Target, a MoaD/ThiS family protein from the TACK group of archaea: MVITVNVRFLGIFQRLSGKKFFPLELEDSATVRAVITKLTETFSNEFKEVLVDSQLDDPRPNALILVEGKEISALNGLETEVKESEEIVFVPMVHGG

Starting binder, a nanobody (VHH): EVQLVESGGGLVQPGGSLRLSCAASGFSLSDIDLIGWVRRAPGKGEELVAYLMIDRGQTWYADSVKGRFTISADISKNTAYLQMNSLRVEDTAVYYCARDADPDDDDGAYYYWGQGTLVTVSS

Backbone model:
């Protein structure tokens, strides 16, 4: 069973993907982790390197990820389940120096 | 030209309140996706404190300020605000208003920001 979520990219993610909004097909019961994997398979290697920390294979150091307006740290992290027609927003992080 | 001008900073005692303003010019807040606040404490890097997605009205706050700070915007005045309550010494920083950068801009910036306004929390 396939679901479709609506990905929204801001800032550098929009620039590198060429998309502001991107409908993404996933398996039923998919999680945010599955969304990340599919996006890195879909877009350029540069997009992947900006989104995902290469050491940890983890997007959270580089992006805030919102599922229907709630950031995933207030949910189940990368294991947060996504559902049909939900909006998933990627906001670039500001790294402290 | 695109400008963001922050104001409302100052010296305040711990537990006090301040309201920061961010006057936008050269664009309308209704035309961007996100307006937010970034702070830089002495000797530290930038920290995204809060943002507001303009079209959705959705907000996000860093854990360090959640429950104490409130972001808002008045589209008719083209101005964003940060209400800061229950201020602590660790909130001392220069606060910058930020908008998401134009995706067509090739300077590599994630955000555009203004000159900043200093908030000092000290007894």
């Amino acid at each position: 069973m396939v679901i479709t979520v609506n990905v929204r990219f801001l800032g550098i993610f929009q620039r590198l993907s060429g998309k502001k909004f991107f409908p993404l097909e996933l398996e039923d019961s998919a999680t945010v982790r599955a969304v990340i994997t599919k996006l890195t398979e879909t877009f350029s290697n540069e997009f992947k390197e900006v989104l995902v920390d290469s050491q940890l294979d983890d997007p959270r150091p580089n992006a805030l990820i919102l599922v229907e307006g709630k950031e995933i740290s207030a949910l189940n992290g990368l294991e947060t389940e996504v559902k049909e027609s939900e909006e998933i927003v990627f906001v670039p992080m500001v790294h402290g120096g | 030209e695109v400008q963001l001008v922050e104001s409302g900073g100052g010296l305040v005692q711990p537990g006090g309140s301040l309201r920061l303003s961010c006057a936008a010019s050269g664009f309308s807040l209704s035309d961007i996706d996100l307006i937010g606040w970034v702070r830089r404490a002495p000797g530290k890097g930038e920290e995204l404190v809060a943002y507001l997605m303009i079209d959705r009205g959705q907000t996000w706050y860093a854990d360090s300020v959640k429950g104490r700070f409130t972001i808002s915007a008045d589209i008719s005045k083209n101005t964003a605000y940060l209400q800061m309550n229950s201020l602590r010494v660790e909130d001392t920083a220069v606060y910058y208003c930020a908008r998401d950068a134009d995706p067509d801009d090739d300077d590599g910036a994630y955000y555009y920001w203004g000159q900043g306004t200093l908030v000092t929390v000290s007894s």

Residues are numbered sequentially along each chain, without an antibody numbering scheme. Every structure and binding outcome described here comes from computational prediction, and none has been measured.

The site centers on a hydrophobic patch formed by the target's strand residues Leu10, Leu64, Leu66, Val89 and Val91. Around it lie the charged Arg8, Lys20 and Glu87, a helix bearing Ile12 and Arg15, and the C-terminal tail bearing Val94. In the starting complex, the binder's CDR2 covers much of the patch, CDR1 meets target Arg8, Leu10 and Lys20, and CDR3 reaches the helix and the tail. Framework residues also gather around target Val94. Each trial modifies the current lead, initially the starting binder, and is compared with it.

In trial 1, Arg56→Thr likely leaves complex formation unaffected. Binder Arg56, in CDR2, forms a salt bridge with target Glu87 but also lies near the positive charge of target Arg8. Threonine loses the bridge and only grazes Arg8, so removing an attraction and a repulsion together may roughly cancel out. Contact with target Leu10 meanwhile passes from binder Leu34 to Met53. The substitution is not retained.

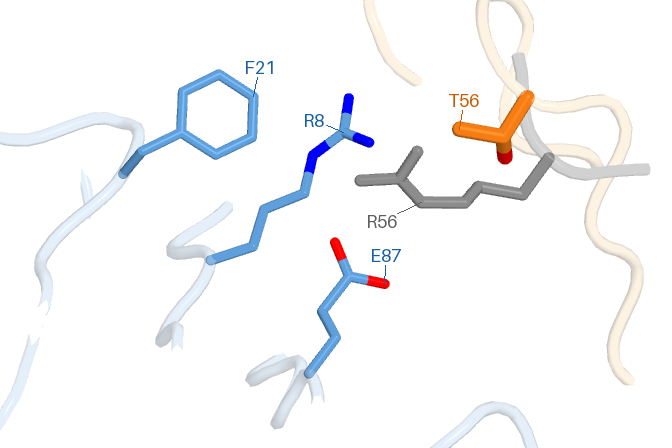
Arg56→Thr beside target Arg8, Phe21 and Glu87, with the old side chain in gray, the new one in orange and target residues in blue. Dashes in these pictures mark polar contacts in a single prediction; the description keeps to bonds found in a majority of the models.

In trial 2, the Asp104→Glu variant brings no predicted gain or loss. Neither side chain makes a persistent contact with the target from this CDR3 position, so lengthening the acid by one methylene group probably has little to act on. The current lead is unchanged.

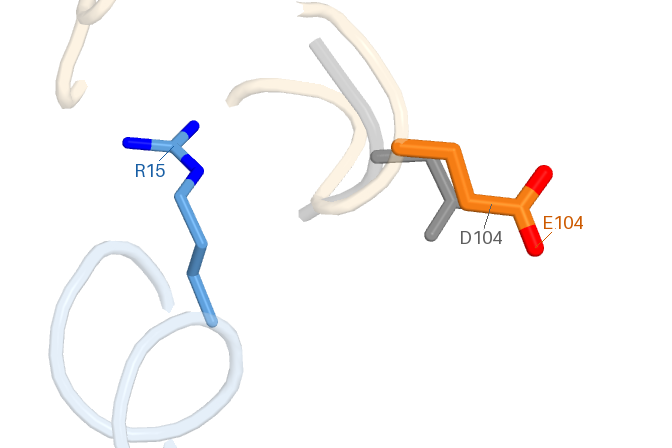
Asp104→Glu, drawn with target Arg15.

In trial 3, the binder carrying Asp33→Thr is predicted to underperform the current lead. Binder Asp33, in CDR1, pairs with both Arg8 and Lys20 of the target and rests against Leu10. The variant cannot be placed reliably on the target, so its contacts are unknown. A neutral threonine cannot form either salt bridge, however, which is a plausible reason for the decline. Asp33 stays.

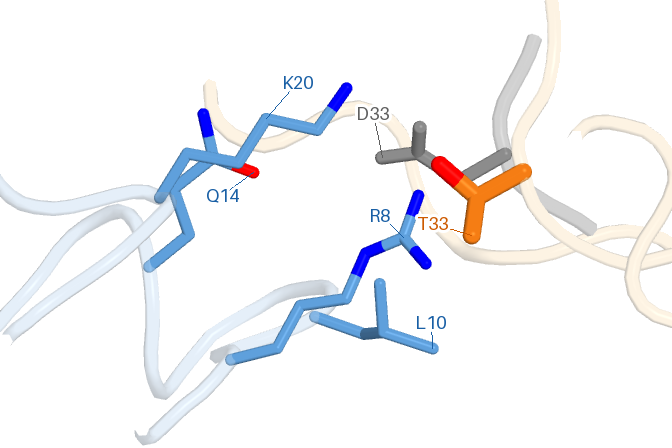
Asp33→Thr with target Arg8, Leu10, Gln14 and Lys20.

With Arg56→Lys in trial 4, the binder is expected to track the current lead closely. Lysine preserves the salt bridge to target Glu87, and the close approach to the like charge of target Arg8 disappears. Relieving that repulsion apparently counts for little, and the current lead keeps its arginine.

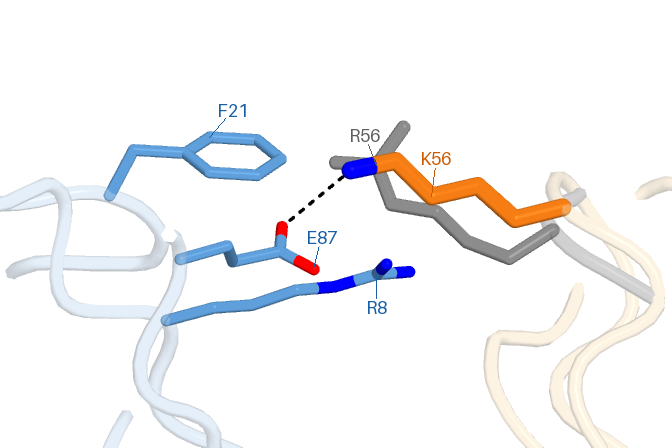
Arg56→Lys with target Arg8, Phe21 and Glu87.

In trial 5, Asp55→Glu is predicted to disfavor complex formation. Binder Asp55, in CDR2, forms a salt bridge with target Arg8, whereas the glutamate variant yields no dependable binding geometry. Because the charge is conserved, the result suggests that reach matters here: an extra methylene group may carry the carboxylate past its best position. The substitution is discarded.

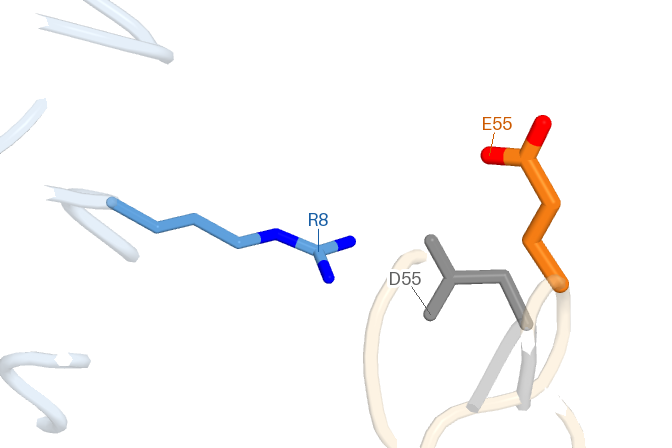
Asp55→Glu with target Arg8.

In trial 6, the Met53→Asp variant is predicted to bind worse and is dropped. Binder Met53, in CDR2, lies against target Arg8 and Val89. The arrangement of the variant complex is uncertain. Although an acid might seem a natural partner for Arg8, aspartate removes nonpolar surface and would bring a charge to the hydrophobic patch, where shedding its water is probably costly.

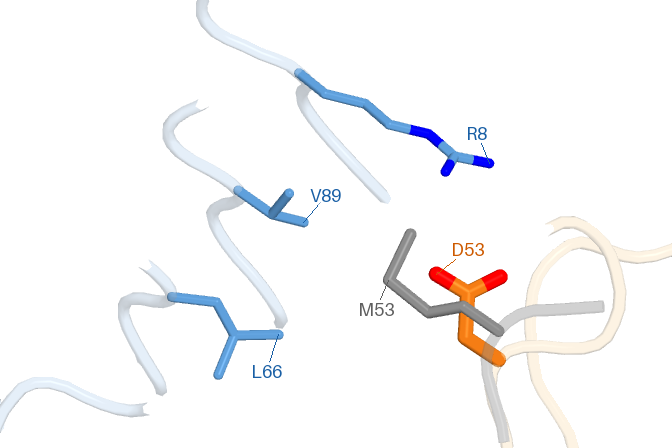
Met53→Asp with target Arg8, Leu66 and Val89.

In trial 7, the binder carrying Asp106→Ile matches the current lead in predicted binding. Binder Asp106, in CDR3, only brushes target Arg15, and isoleucine finds no lasting contact. In this background there seems to be little to lose with the charge and nothing to gain from a branched hydrocarbon. Asp106 remains.

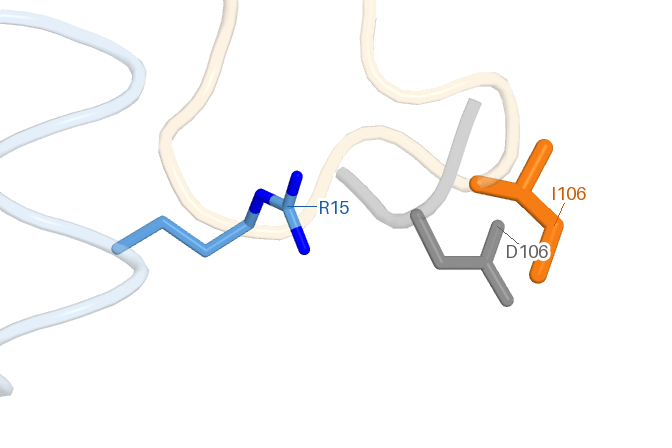
Asp106→Ile with target Arg15.

With Tyr51→Met in trial 8, the binder is expected to outbind the current lead. The CDR2 tyrosine spans target Leu64, Leu66 and Val91, while methionine touches only Val91, and binder Met53 gains contact with target Leu10. These contacts do not by themselves explain the improvement. One possibility is that a flexible, nonpolar chain lets CDR2 settle on the patch more comfortably than a rigid ring with a hydroxyl group does. This variant becomes the current lead.

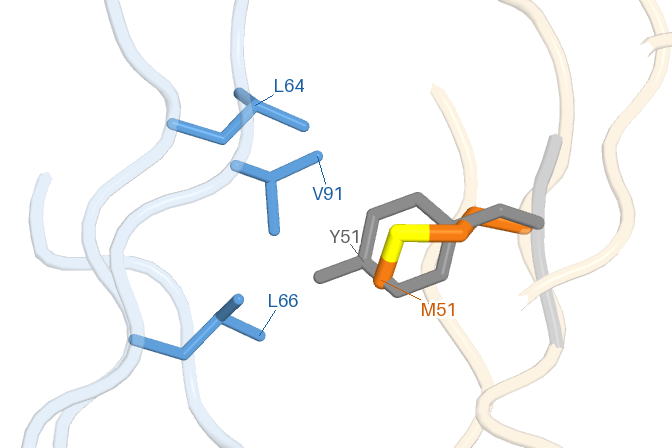
Tyr51→Met with target Leu64, Leu66 and Val91.

In trial 9, Asp100→Val + Ala101→Pro is predicted to favor complex formation. Neither original CDR3 residue engages the target consistently. Afterwards, Val100 lightly touches target Leu10 and Gly11, Pro101 grazes Gly11, and binder Asp106 gains a salt bridge with target Arg15. Valine removes a charge near a nonpolar surface and proline restricts the backbone, so together they may hold the loop in a more suitable shape. Their contributions cannot be separated, and both join Met51 in the current lead.

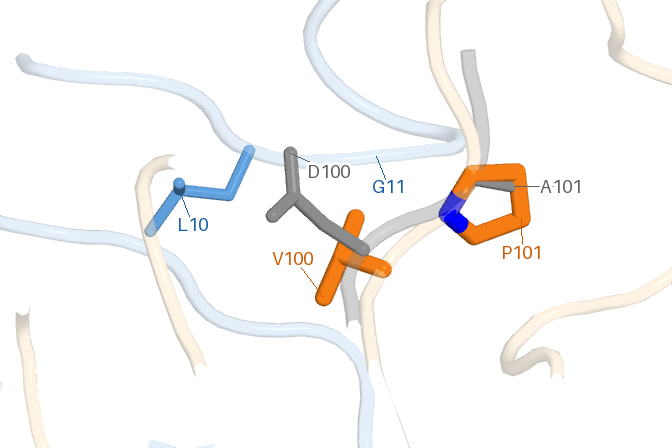
Asp100→Val + Ala101→Pro with target Leu10 and Gly11.

In trial 10, the Asp55→Gln + Asp106→Tyr variant is computed to bind worse and is set aside. Gln55 has no stable contact in place of the salt bridge to target Arg8. Tyr106 exchanges the bridge to target Arg15 for packing against Ile12 and Arg15. The new aromatic contact apparently fails to make up for the lost charge pairing, although the decline cannot be assigned to either substitution alone.

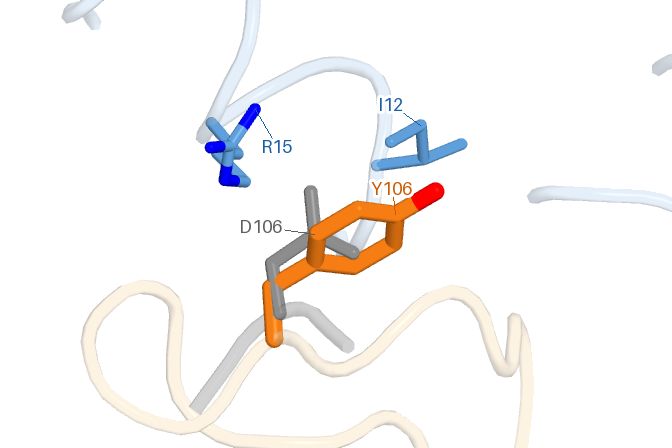
Asp106→Tyr with target Ile12 and Arg15.

In trial 11, the binder carrying Asp55→Asn + Pro101→Leu falls far below the current lead in predicted binding. Asparagine is about the size of aspartate but uncharged, and the bridge to target Arg8 is lost. Leu101 gives up proline's light touch on target Gly11, leaving neither new residue in sustained contact. Elsewhere, binder Asp106 loses its bridge to target Arg15 and binder Met53 leaves target Leu10, while binder Met51 gains target Leu64. A missing charge and a looser CDR3 could both contribute, and neither substitution is kept.

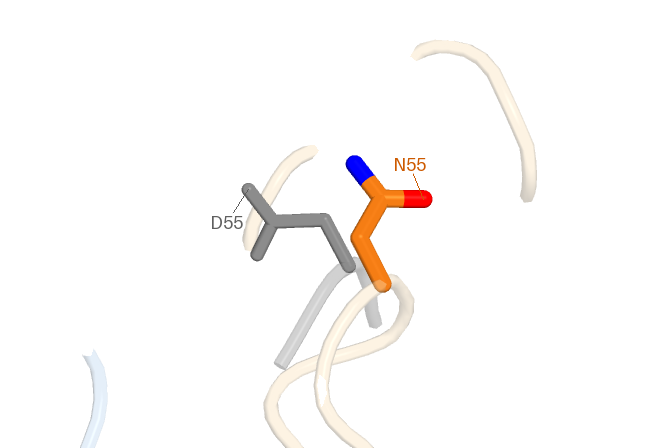
Asp55→Asn, with the previous binder superimposed on the new pose and no target residue near enough to be drawn.

With Tyr111→Trp in trial 12, predicted binding stays level with the current lead. Both aromatic residues at this CDR3 position hydrogen-bond to the backbone of target Pro92 and lie against Val94. Tryptophan shifts its other packing from target Pro92 to Val91, while binder Val100 picks up Pro92. The two rings appear to do equivalent work, and Tyr111 is retained.

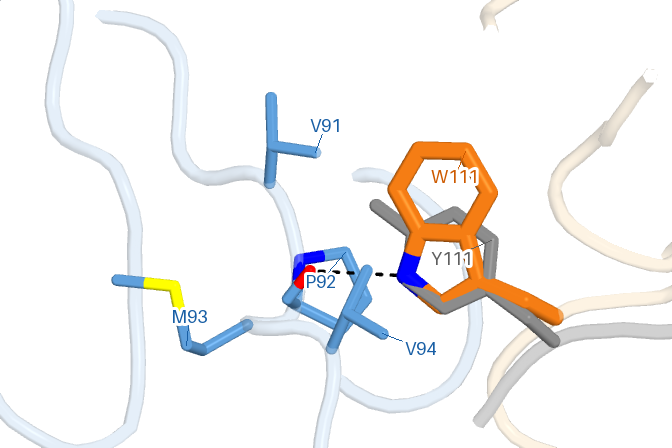
Tyr111→Trp with target Val91, Pro92, Met93 and Val94.

In trial 13, Met51→Tyr + Met53→Trp is predicted to disfavor complex formation strongly. In the current lead, Met51 contacts target Val91, and Met53 contacts target Arg8 and Leu10. No trustworthy placement emerges for the variant. Two bulky rings close together in CDR2 may be too much to fit against the target's strands, but this is an inference about the pair. Both methionines stay.

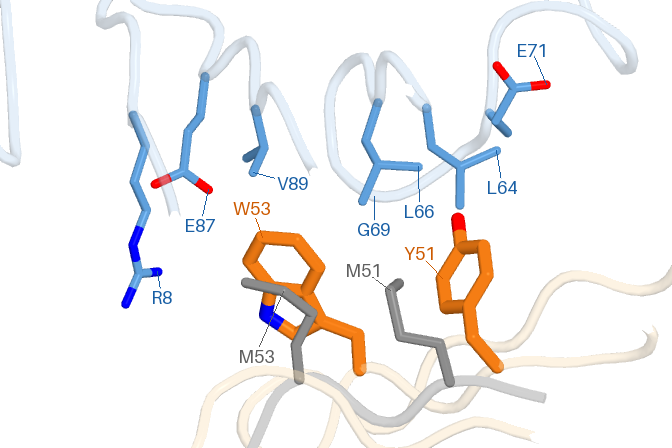
Met51→Tyr + Met53→Trp with target Arg8, Leu64, Leu66, Gly69, Glu71, Glu87 and Val89.

In trial 14, the Met53→Leu variant is predicted to bind better and is kept. Where methionine lies against target Arg8 and Leu10, leucine sits on target Val89. Leucine remains hydrophobic but is more compact and has fewer rotatable bonds, so it may fit this surface with less loss of conformational freedom. The current lead now carries Met51, Leu53, Val100 and Pro101.

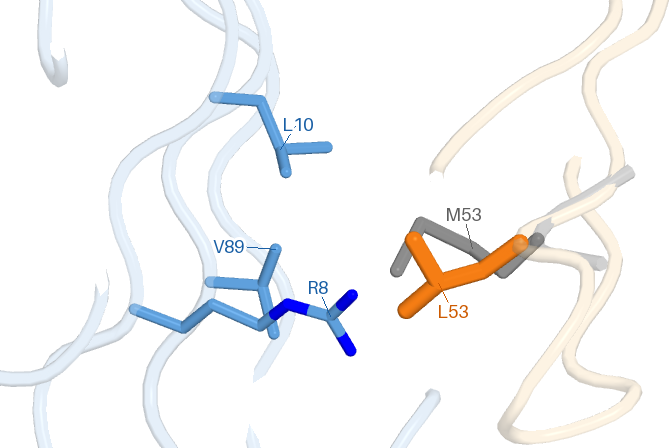
Met53→Leu with target Arg8, Leu10 and Val89.

In trial 15, the binder carrying Met51→Tyr is predicted to underperform the current lead. The restored tyrosine keeps the contact with target Val91 and adds Leu66, and its neighbors rearrange. Binder Leu53 replaces Leu34 against target Leu10, and binder Trp60 trades target Glu71 for Leu66. In agreement with trial 8, the ring touches more of the patch yet fares worse, perhaps because it disturbs the surrounding fit. Met51 is retained.

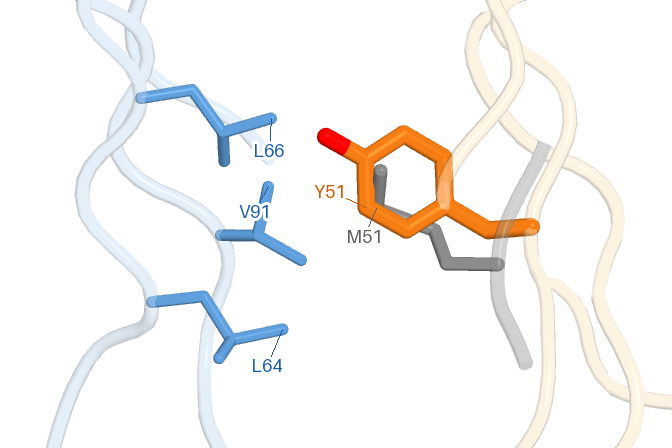
Met51→Tyr with target Leu64, Leu66 and Val91.

With Arg56→Tyr in trial 16, the binder is expected to bind far worse than the current lead. Tyrosine rests against target Arg8 and Glu87 and replaces the salt bridge to Glu87 with a hydrogen bond. Loss of the bridge alone is an unlikely explanation, since threonine is tolerated here, albeit in the starting binder. The rigid ring may instead crowd the charged network around target Arg8, though the contacts do not establish this. The substitution is rejected.

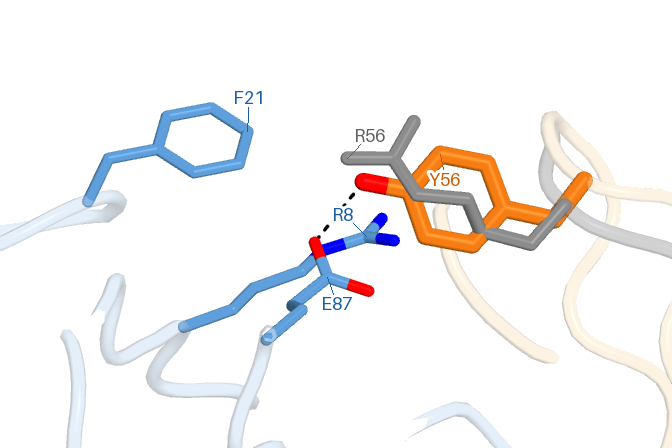
Arg56→Tyr with target Arg8, Phe21 and Glu87.

The best design overall carries Tyr51→Met + Met53→Leu + Asp100→Val + Ala101→Pro. It is predicted to bind far better than the starting binder, and its interface is modelled with moderate confidence.

Final sequence: EVQLVESGGGLVQPGGSLRLSCAASGFSLSDIDLIGWVRRAPGKGEELVAMLLIDRGQTWYADSVKGRFTISADISKNTAYLQMNSLRVEDTAVYYCARVPDPDDDDGAYYYWGQGTLVTVSS

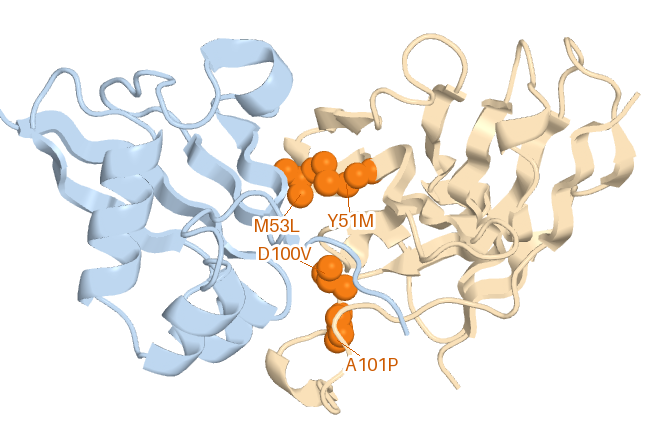
The whole final complex, with the target in pale blue, the binder in pale orange and the side chains that differ from the start as orange spheres.

For this target, the predictions favor a moderately sized hydrophobic center flanked by well-placed acids. In CDR2, methionine at position 51 against target Val91 and leucine at position 53 against target Val89 are the best of the residues tried. Binder Leu34 and Trp60 cover more of the patch, Tyr110 meets target Ile12, and framework Val38, Glu46 and Leu48 surround target Val94, although none of these is tested by substitution. At the rim, the predictions favor aspartate at binder position 33, facing target Arg8 and Lys20, and at position 55, facing Arg8.

In CDR3, binder Val100 and Pro101 are favored as a pair, and in their presence Asp106 forms a salt bridge with target Arg15. Position 111 accepts tyrosine or tryptophan, each an aromatic hydrogen-bond donor to the backbone of target Pro92. In the starting background, position 56 tolerates lysine or threonine, and position 104 tolerates glutamate.

The predictions argue against threonine at binder position 33, a longer acid at 55, aspartate at 53, and tyrosine at 51 or 56. Neutral amides at 55, tryptophan at 53, leucine at 101 and tyrosine at 106 also warrant caution, though each appears only as part of an unfavorable pair. On this surface, predicted binding appears to benefit more from a close fit and preserved charge pairing with the target's basic residues than from larger side chains.